# Side-chain swaps in a minibinder against PhoU

The starting design was an 85-residue helical minibinder set against the phosphate-specific transport system accessory protein PhoU from Chloroflexota.

Target sequence: MHNISPRETFDRALQQLLDEVMILGSMVEQAVIEAVDSLKRRDFEASKRIYQNDKLVNLKRYEIEQKCLTLIATQQPMARDLRLLAAILEIITELERIGDYAKGIARINLLIGEEPLVKPLIDIPRMAEIGLDMLRRSLTAFMNRDAAEARIIPDSDDEIDNLYNQVYTELLEIIIKDPSVVDRANHLLWAAHNLERMADRVTNICERIVFVQTGEILEMDQSDDELIIGDKKI

Starting binder sequence: FMALLIKIIRELVKQGDDKIVLRILYYVNRRVKEDGEATDEQKAEIKKLIKEQKKKVREAAKANGNDDEEALEDFFKAFGGDDDD

Here is the predicted structure of the unmutated complex.
């Protein structure tokens, strides 16, 4: 005959909660994949579906939130367990924001409508590949408590920033040569901006992973990412 | 649900990990503003707990010799935004 201890019961509830965070992560990852693919293929029905399905992401985030707050309220977790539950609350918020960016990309396809894209989609799908790799790695690092990996993942943000600047420059040149396309060019720039913002959300997730392990706010990581001119922080 | 959460958060405020509890309080405060499910009394109680917890964080920093006021305000803004004491 075997009895489950109170600590084992908490650990099982906590693991179930972490598994649900991974499900939310997969939903958001798939939403980004499909949103960029729908723009590339000009598939308006897919874009409409992705836009409408964002409510499922929001509902899942809400379910995880309620379970997390219930654990905090009923189990009075201490130290590392409390840091982990606080991180979950913040990570699911970041994941929901990434879902909003996928919804935004899907909306952009609908706003452009039947008009042709002003340029081939090369940099935008590349930005999505990098951002999705960052997201996937961050969630794996979260499950493994891998603070070392979490410190490395944000380095890929530099490549996304460079691609965003490339898209910006190319679209500006197109607008200068033909101002009639300014609205369509701005829509593509907005899609690129959503992918850049996704990378920022993943960087925030990585900061929370480090916080779980160290208990400290990752000020050094912010300095590396934001940028420093001399020693002043903004 | 919120009444039970506030009661348990008051018990968490008694713990020695003042910064973690403050981050959770900031999270709850944002959620009650967004959700609209909390009463005005519950919203006021959460703000009161935040004010009390900020004082504890400042006092703990001073006791440890880490009382850089600008660094503390940066921490409060990073997690709480611009709250109105």
């Amino acid at each position: 005959m075997h009895n489950i201890s109170p600590r084992e019961t908490f650990d099982r509830a906590l693991q179930q909660l972490l598994d649900e965070v991974m499900i939310l992560g997969s939903m958001v990852e798939q939403a980004v994949i499909e949103a960029v693919d729908s723009l590339k293929r000009r598939d308006f029905e897919a874009s409409k579906r992705i836009y409408q399905n964002d409510k499922l992401v929001n509902l899942k985030r809400y379910e995880i939130e309620q379970k997390c707050l219930t654990l905090i309220a009923t189990q009075q977790p201490m130290a590392r367990d409390l840091r982990l539950l606080a991180a979950i609350l913040e990570i699911i918020t970041e994941l929901e924001r990434i879902g909003d960016y996928a919804k935004g990309i899907a909306r952009i396809n609908l706003l452009i409508g039947e008009e042709p894209l002003v340029k081939p989609l090369i940099d935008i799908p590349r930005m999505a590949e990098i951002g999705l790799d960052m997201l996937r790695r961050s969630l794996t690092a979260f499950m493994n408590r891998d603070a070392a990996e979490a410190r490395i993942i944000p380095d890929s943000d530099d490549e996304i920033d460079n691609l965003y600047n490339q898209v910006y420059t190319e679209l500006l040149e197109i607008i200068i040569k033909d101002p009639s396309v300014v609205d369509r060019a701005n829509h593509l720039l907005w899609a690129a901006h959503n992918l850049e913002r996704m990378a920022d959300r993943v960087t925030n997730i990585c900061e929370r992973i480090v916080f779980v392990q160290t208990g400290e706010i990752l000020e050094m990581d912010q300095s590396d990412d934001e940028l420093i001119i001399g020693d002043k922080k903004i | 649900f919120m009444a039970l959460l506030i009661k348990i958060i008051r018990e968490l405020v008694k713990q020695g990990d003042d910064k973690i509890v403050l981050r959770i309080l900031y999270y709850v405060n944002r959620r009650v503003k967004e959700d609209g499910e909390a009463t005005d009394e519950q919203k006021a109680e959460i703000k009161k707990l935040i004010k009390e917890q900020k004082k504890k964080v400042r006092e703990a920093a001073k006791a440890n010799g880490n009382d850089d006021e600008e660094a503390l305000e940066d921490f409060f803004k990073a997690f709480g935004g611009d709250d109105d004491d």

Binder helix 2 lay across the target's helices. Its I20 and I24 met a hydrophobic patch around target L82, its R23 paired with target E90, and its Y27 and R31 engaged target E65. On the flanks, helix 1 touched target A73 and helix 4 reached target I217, in a loop. All structures and binding outcomes here are predictions, with no experimental measurements behind them.

## Trial 1: I to L at position 8, R to K at position 31

Binder I8 touched target A73, while R31 formed a salt bridge with target E65. Predicted affinity fell, and the start remained the running best. The variant could not be placed reliably, so its contacts offered no explanation.

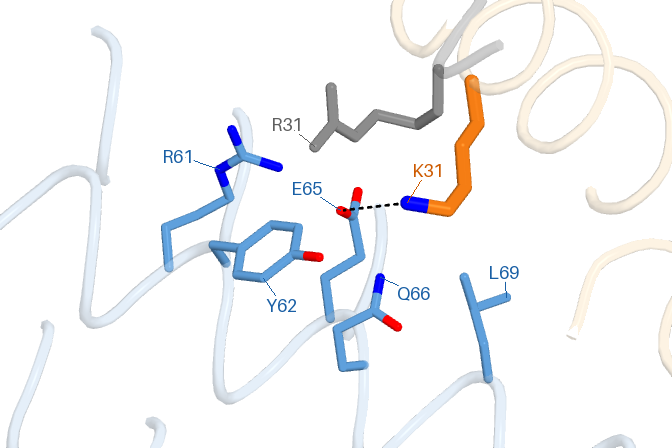
R to K at position 31, with the old side chain gray, the new one orange and target residues, including R61 and E65, blue. These views use one predicted model apiece and draw its polar contacts as dashes; some don't hold up in repeat predictions, and the text doesn't count them.

## Trial 2: I to K at position 8

This swap replaced the isoleucine against target A73 with lysine. Predicted affinity rose, making this the running best. K8 still touched target A73 and added hydrogen bonds to target Q76 and the Q75 backbone, suggesting that this loop suits a long hydrogen-bond donor.

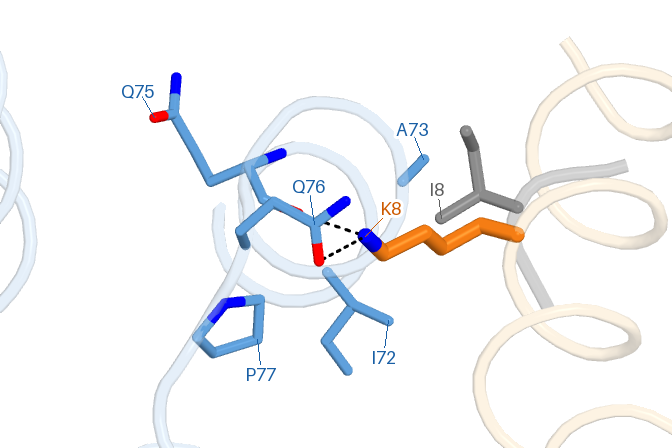
I to K at position 8, beside target A73, Q75 and Q76.

## Trial 3: I to M at position 24, F to D at position 79

Binder I24 rested on target L82 and A86, and F79 on target E90, R208 and I217. The pair lowered predicted affinity and was dropped. M24 traded target A86 for I72, while D79 lost the ring's packing and put negative charge near target E90. Either swap could have been responsible.

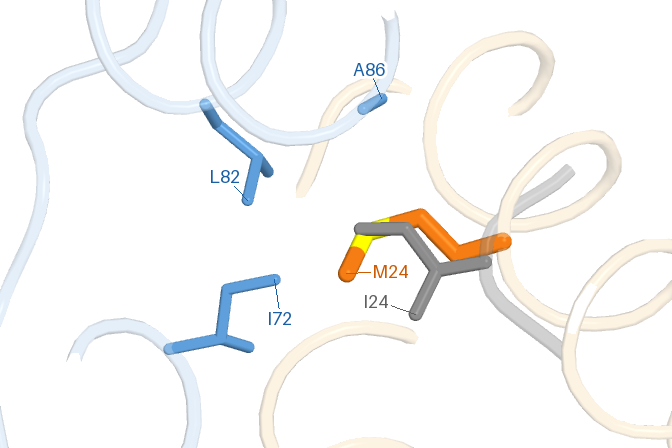
I to M at position 24, with target I72, L82 and A86.

## Trial 4: L to Y at position 4

Binder L4 lay against target A73. With tyrosine, predicted affinity fell, so leucine stayed. Y4 reached both target A73 and T74, and the contacts did not explain the loss.

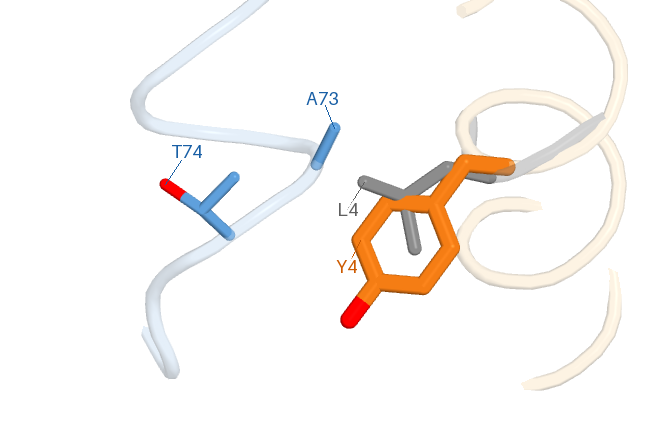
L to Y at position 4, near target A73 and T74.

## Trial 5: K to R at position 8, I to A at position 20

Binder K8 hydrogen-bonded to the target's Q75 and Q76, and I20 touched target L82, R83 and F211. Predicted affinity rose sharply, and both swaps were carried forward.

R8 retained only the target A73 contact, whereas A20 kept all its partners. Binder D17 now reached target R83, and K19 reached target F211 and I217. The small alanine may have let helix 2 settle closer, though neither swap was tested alone.

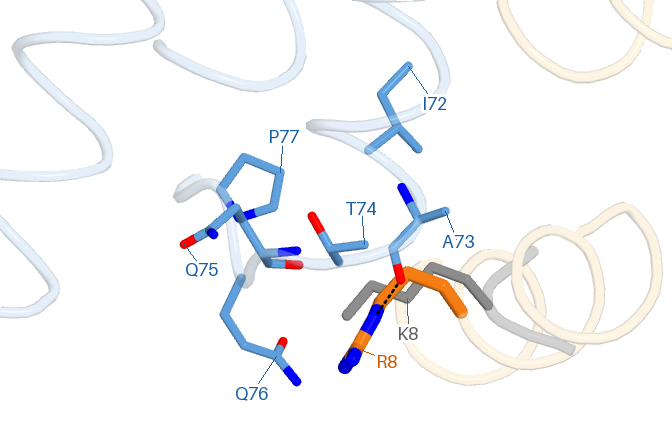
K to R at position 8, with target A73, Q75 and Q76.

## Trial 6: R to N at position 23

Binder R23 formed salt bridges with target E90 and E207 and touched target F211, but sat near the target's positive R208. Predicted affinity fell with asparagine, which was discarded. N23 hydrogen-bonded to target E90 and R208, and binder R30 took up a bridge to E90. These gains perhaps failed to offset arginine's lost contacts.

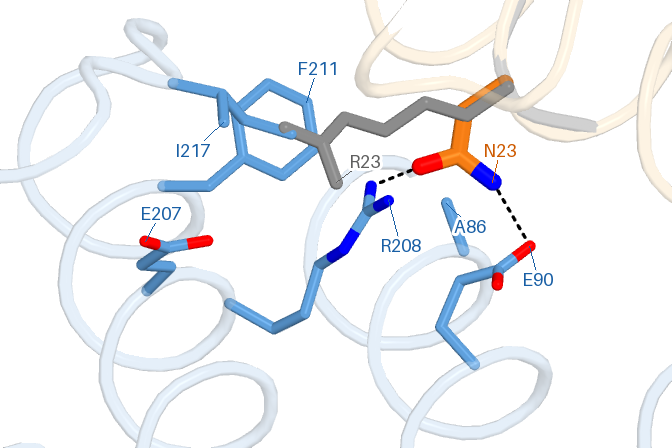
R to N at position 23, among target E90, E207, R208 and F211.

## Trial 7: L to K at position 5, K to H at position 19

Binder L5 covered target I72 and A73, and K19 lay along target F211 and I217. Predicted affinity fell, and neither swap was kept. The binder shifted, with K5 only grazing target Q66 and L69 and H19 retaining only target F211. Putting charge at a hydrophobic contact may have displaced helix 1, but the two effects were not separated.

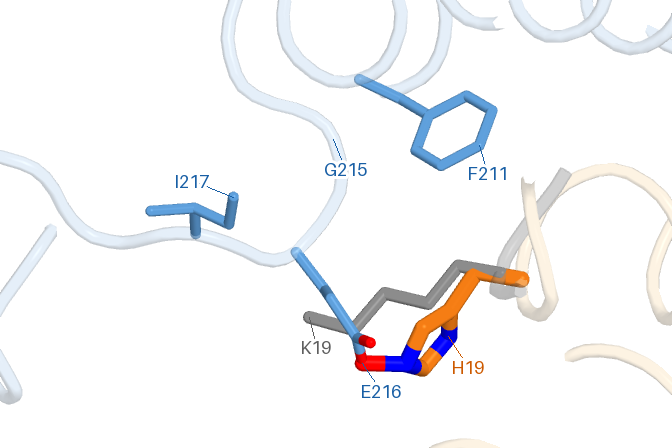
K to H at position 19, beside target F211 and I217.

## Trial 8: F to Y at position 79

Binder F79 leaned on target E90 and R208. Predicted affinity held about level, leaving the running best unchanged. Y79 hydrogen-bonded to both and touched target M220. Such bonds may only repay the cost of stripping water from polar groups.

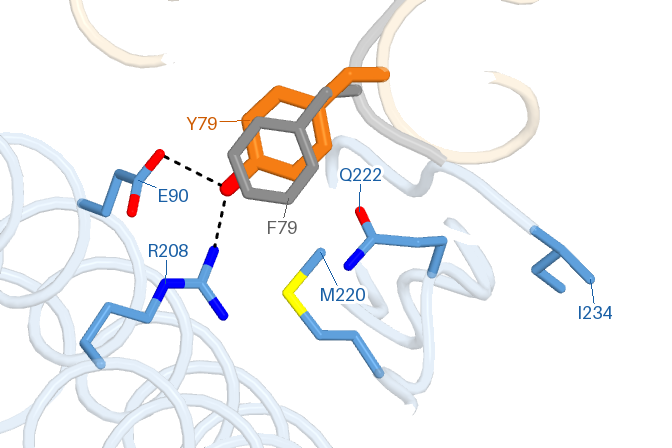
F to Y at position 79, with target E90, R208 and M220.

## Trial 9: G to D at position 81

Binder G81, in a loop, made no lasting contact with the target. The swap barely moved predicted affinity and was not retained. D81 also found no steady partner, which probably explains the tolerance.

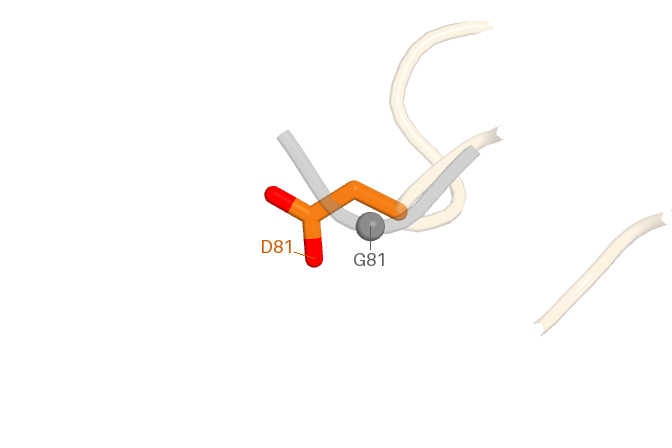
G to D at position 81, with no target residue near enough to draw.

## Trial 10: R to W at position 23

Tryptophan replaced the arginine that bridged to target E90 and E207. Predicted affinity fell, so R23 stayed. W23 pressed against target A86, A87, R208 and F211, while binder K19, A20 and F79 each lost a contact. As with asparagine, the new interactions apparently did not compensate for those surrendered.

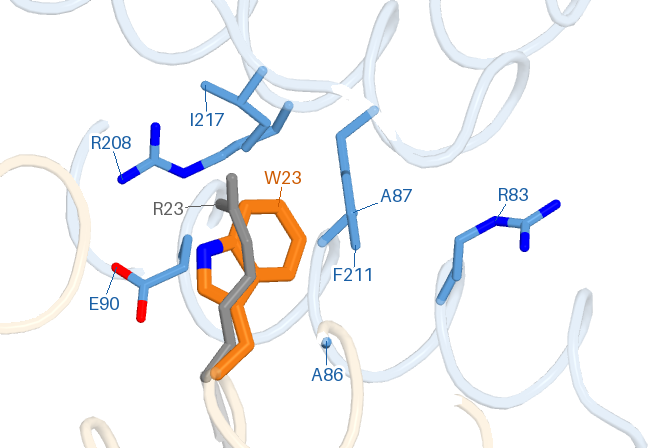
R to W at position 23, among target A86, A87, R208 and F211.

## Trial 11: F to W at position 79

This swap enlarged the ring resting on target E90 and R208. There was little change in predicted affinity, and F79 remained. W79 touched only target R208, so the site seemed to accept different aromatic rings about equally.

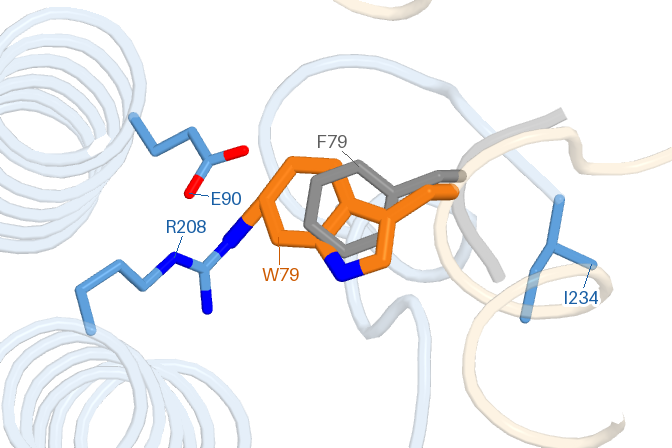
F to W at position 79, near target E90 and R208.

## Trial 12: D to R at position 35

Binder D35, on helix 2, had no stable target partner. Arginine raised predicted affinity and joined the running best. R35 lay against target Y62 and formed a salt bridge with target E65. Its length and reversed charge probably outweighed repulsion from nearby target R61.

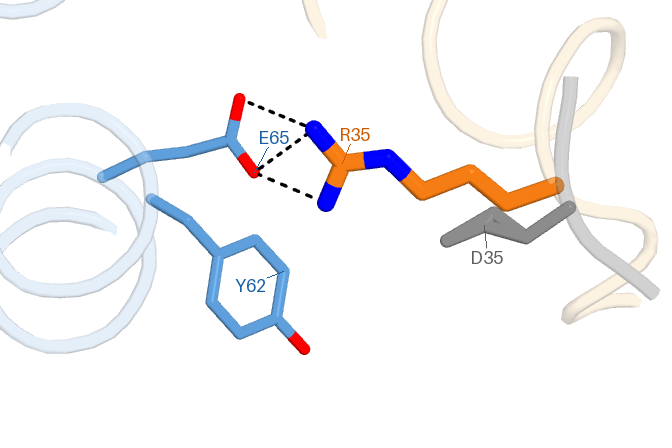
D to R at position 35, with target Y62 and E65.

## Trial 13: K to R at position 19, Y to N at position 27

Binder K19 touched target F211 and I217, while Y27 hydrogen-bonded to target R61 and E65 and rested on target L89. Predicted affinity fell, and both swaps were set aside. R19 preserved lysine's contacts, but N27 kept only target L89, and binder R35 lost its salt bridge. Asparagine was plausibly too short, although R19 may also have contributed.

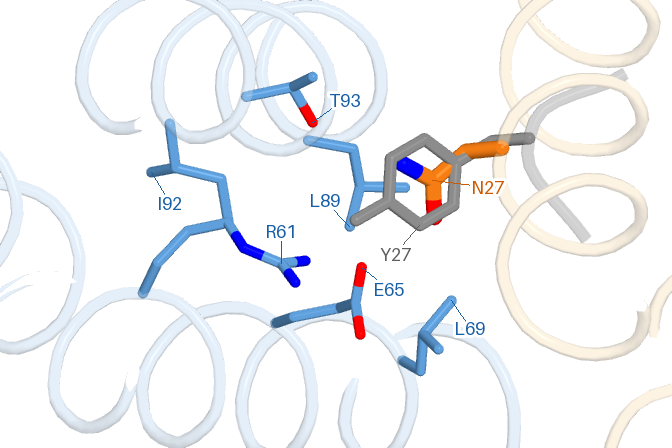
Y to N at position 27, beside target R61, E65 and L89.

## Trial 14: A to M at position 20, Y to P at position 27

Binder A20 nestled against target L82, R83 and F211, and Y27 bonded to target R61 and E65. Predicted affinity fell steeply, and the running best stood. The binder moved, M20 lost target F211, and P27 touched only target L89. Proline may have distorted helix 2 besides removing hydrogen bonds, and methionine may have crowded a tight spot.

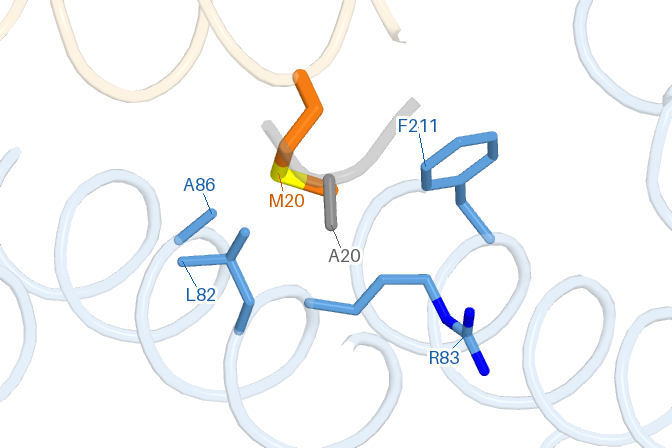
A to M at position 20, with target L82, R83 and F211.

## Trial 15: R to A at position 23, D to R at position 74

Binder R23 paired with target E90 but lay near target R208, and D74 sat near the similarly negative target E219. Predicted affinity rose, giving a new running best.

A23 only brushed target A86, and binder R30 took over the bridge to target E90. R74 touched target E219 and hydrogen-bonded to the target's I217 backbone. Relief of charge repulsion at either site may have helped. Because the other replacements for R23 had lowered predicted affinity, alanine cannot be assumed helpful alone.

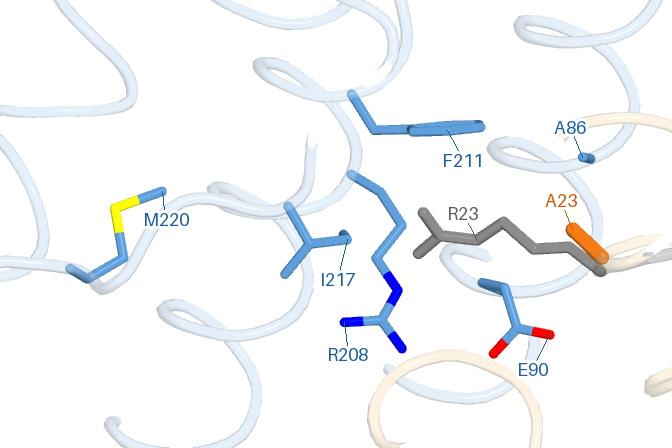
R to A at position 23, near target A86, E90 and R208.

## Trial 16: R to L at position 74

Binder R74 contacted target E219 and the I217 backbone. With leucine, predicted affinity was essentially unchanged, and arginine was retained. L74 still touched target E219 but made no hydrogen bond, suggesting that the bond was dispensable.

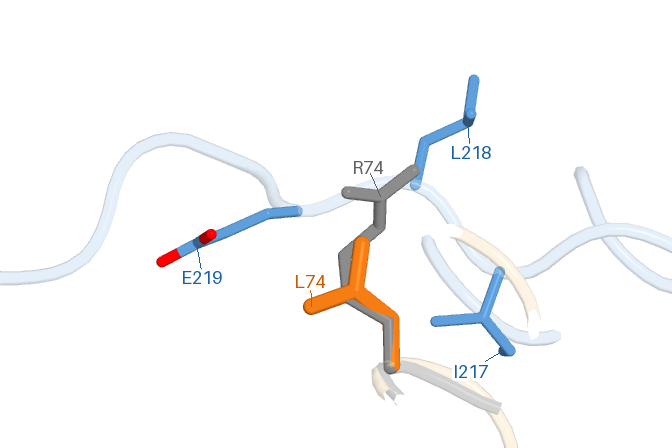
R to L at position 74, beside target I217 and E219.

## The final design

The best design overall came from trial 15, with predicted affinity far above the start and a confidently modelled interface. It carried R8, A20, A23, R35 and R74. In this model, R8 hydrogen-bonded to the target's Q75 backbone, as K8 had.

Final binder sequence: FMALLIKRIRELVKQGDDKAVLAILYYVNRRVKERGEATDEQKAEIKKLIKEQKKKVREAAKANGNDDEEALERFFKAFGGDDDD

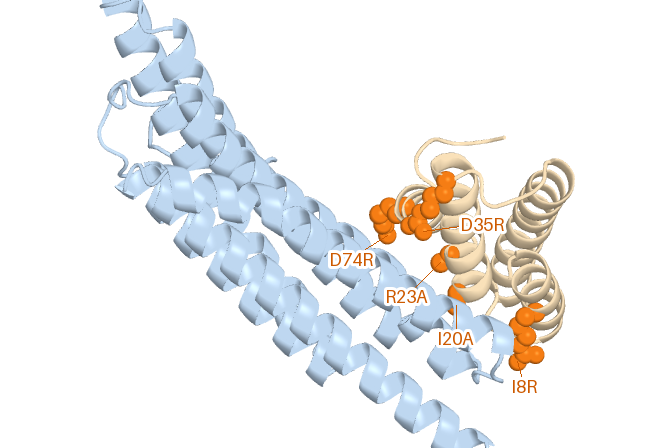
The whole final complex, with the target pale blue, the binder pale orange and side chains that differ from the start as orange spheres.

## What this target wants from a binder

The predictions favored an interface carried by binder helix 2, with small A20 and hydrophobic I24 against the target's L82 and A86 patch. Binder Y27, R31 and R35 gathered around target E65, and binder R30 answered target E90. On the flanks, they favored leucines at binder positions 4 and 5, a long hydrogen-bond donor at 8 and an aromatic ring at 79. Alanine at 23 was favored in company with arginine or leucine at 74.

They disfavored tyrosine at binder position 4 and asparagine or tryptophan at 23. Paired swaps also argued, less directly, against charge at 5, bulk at 20, asparagine or proline at 27, and acidic side chains facing target E90 or E219.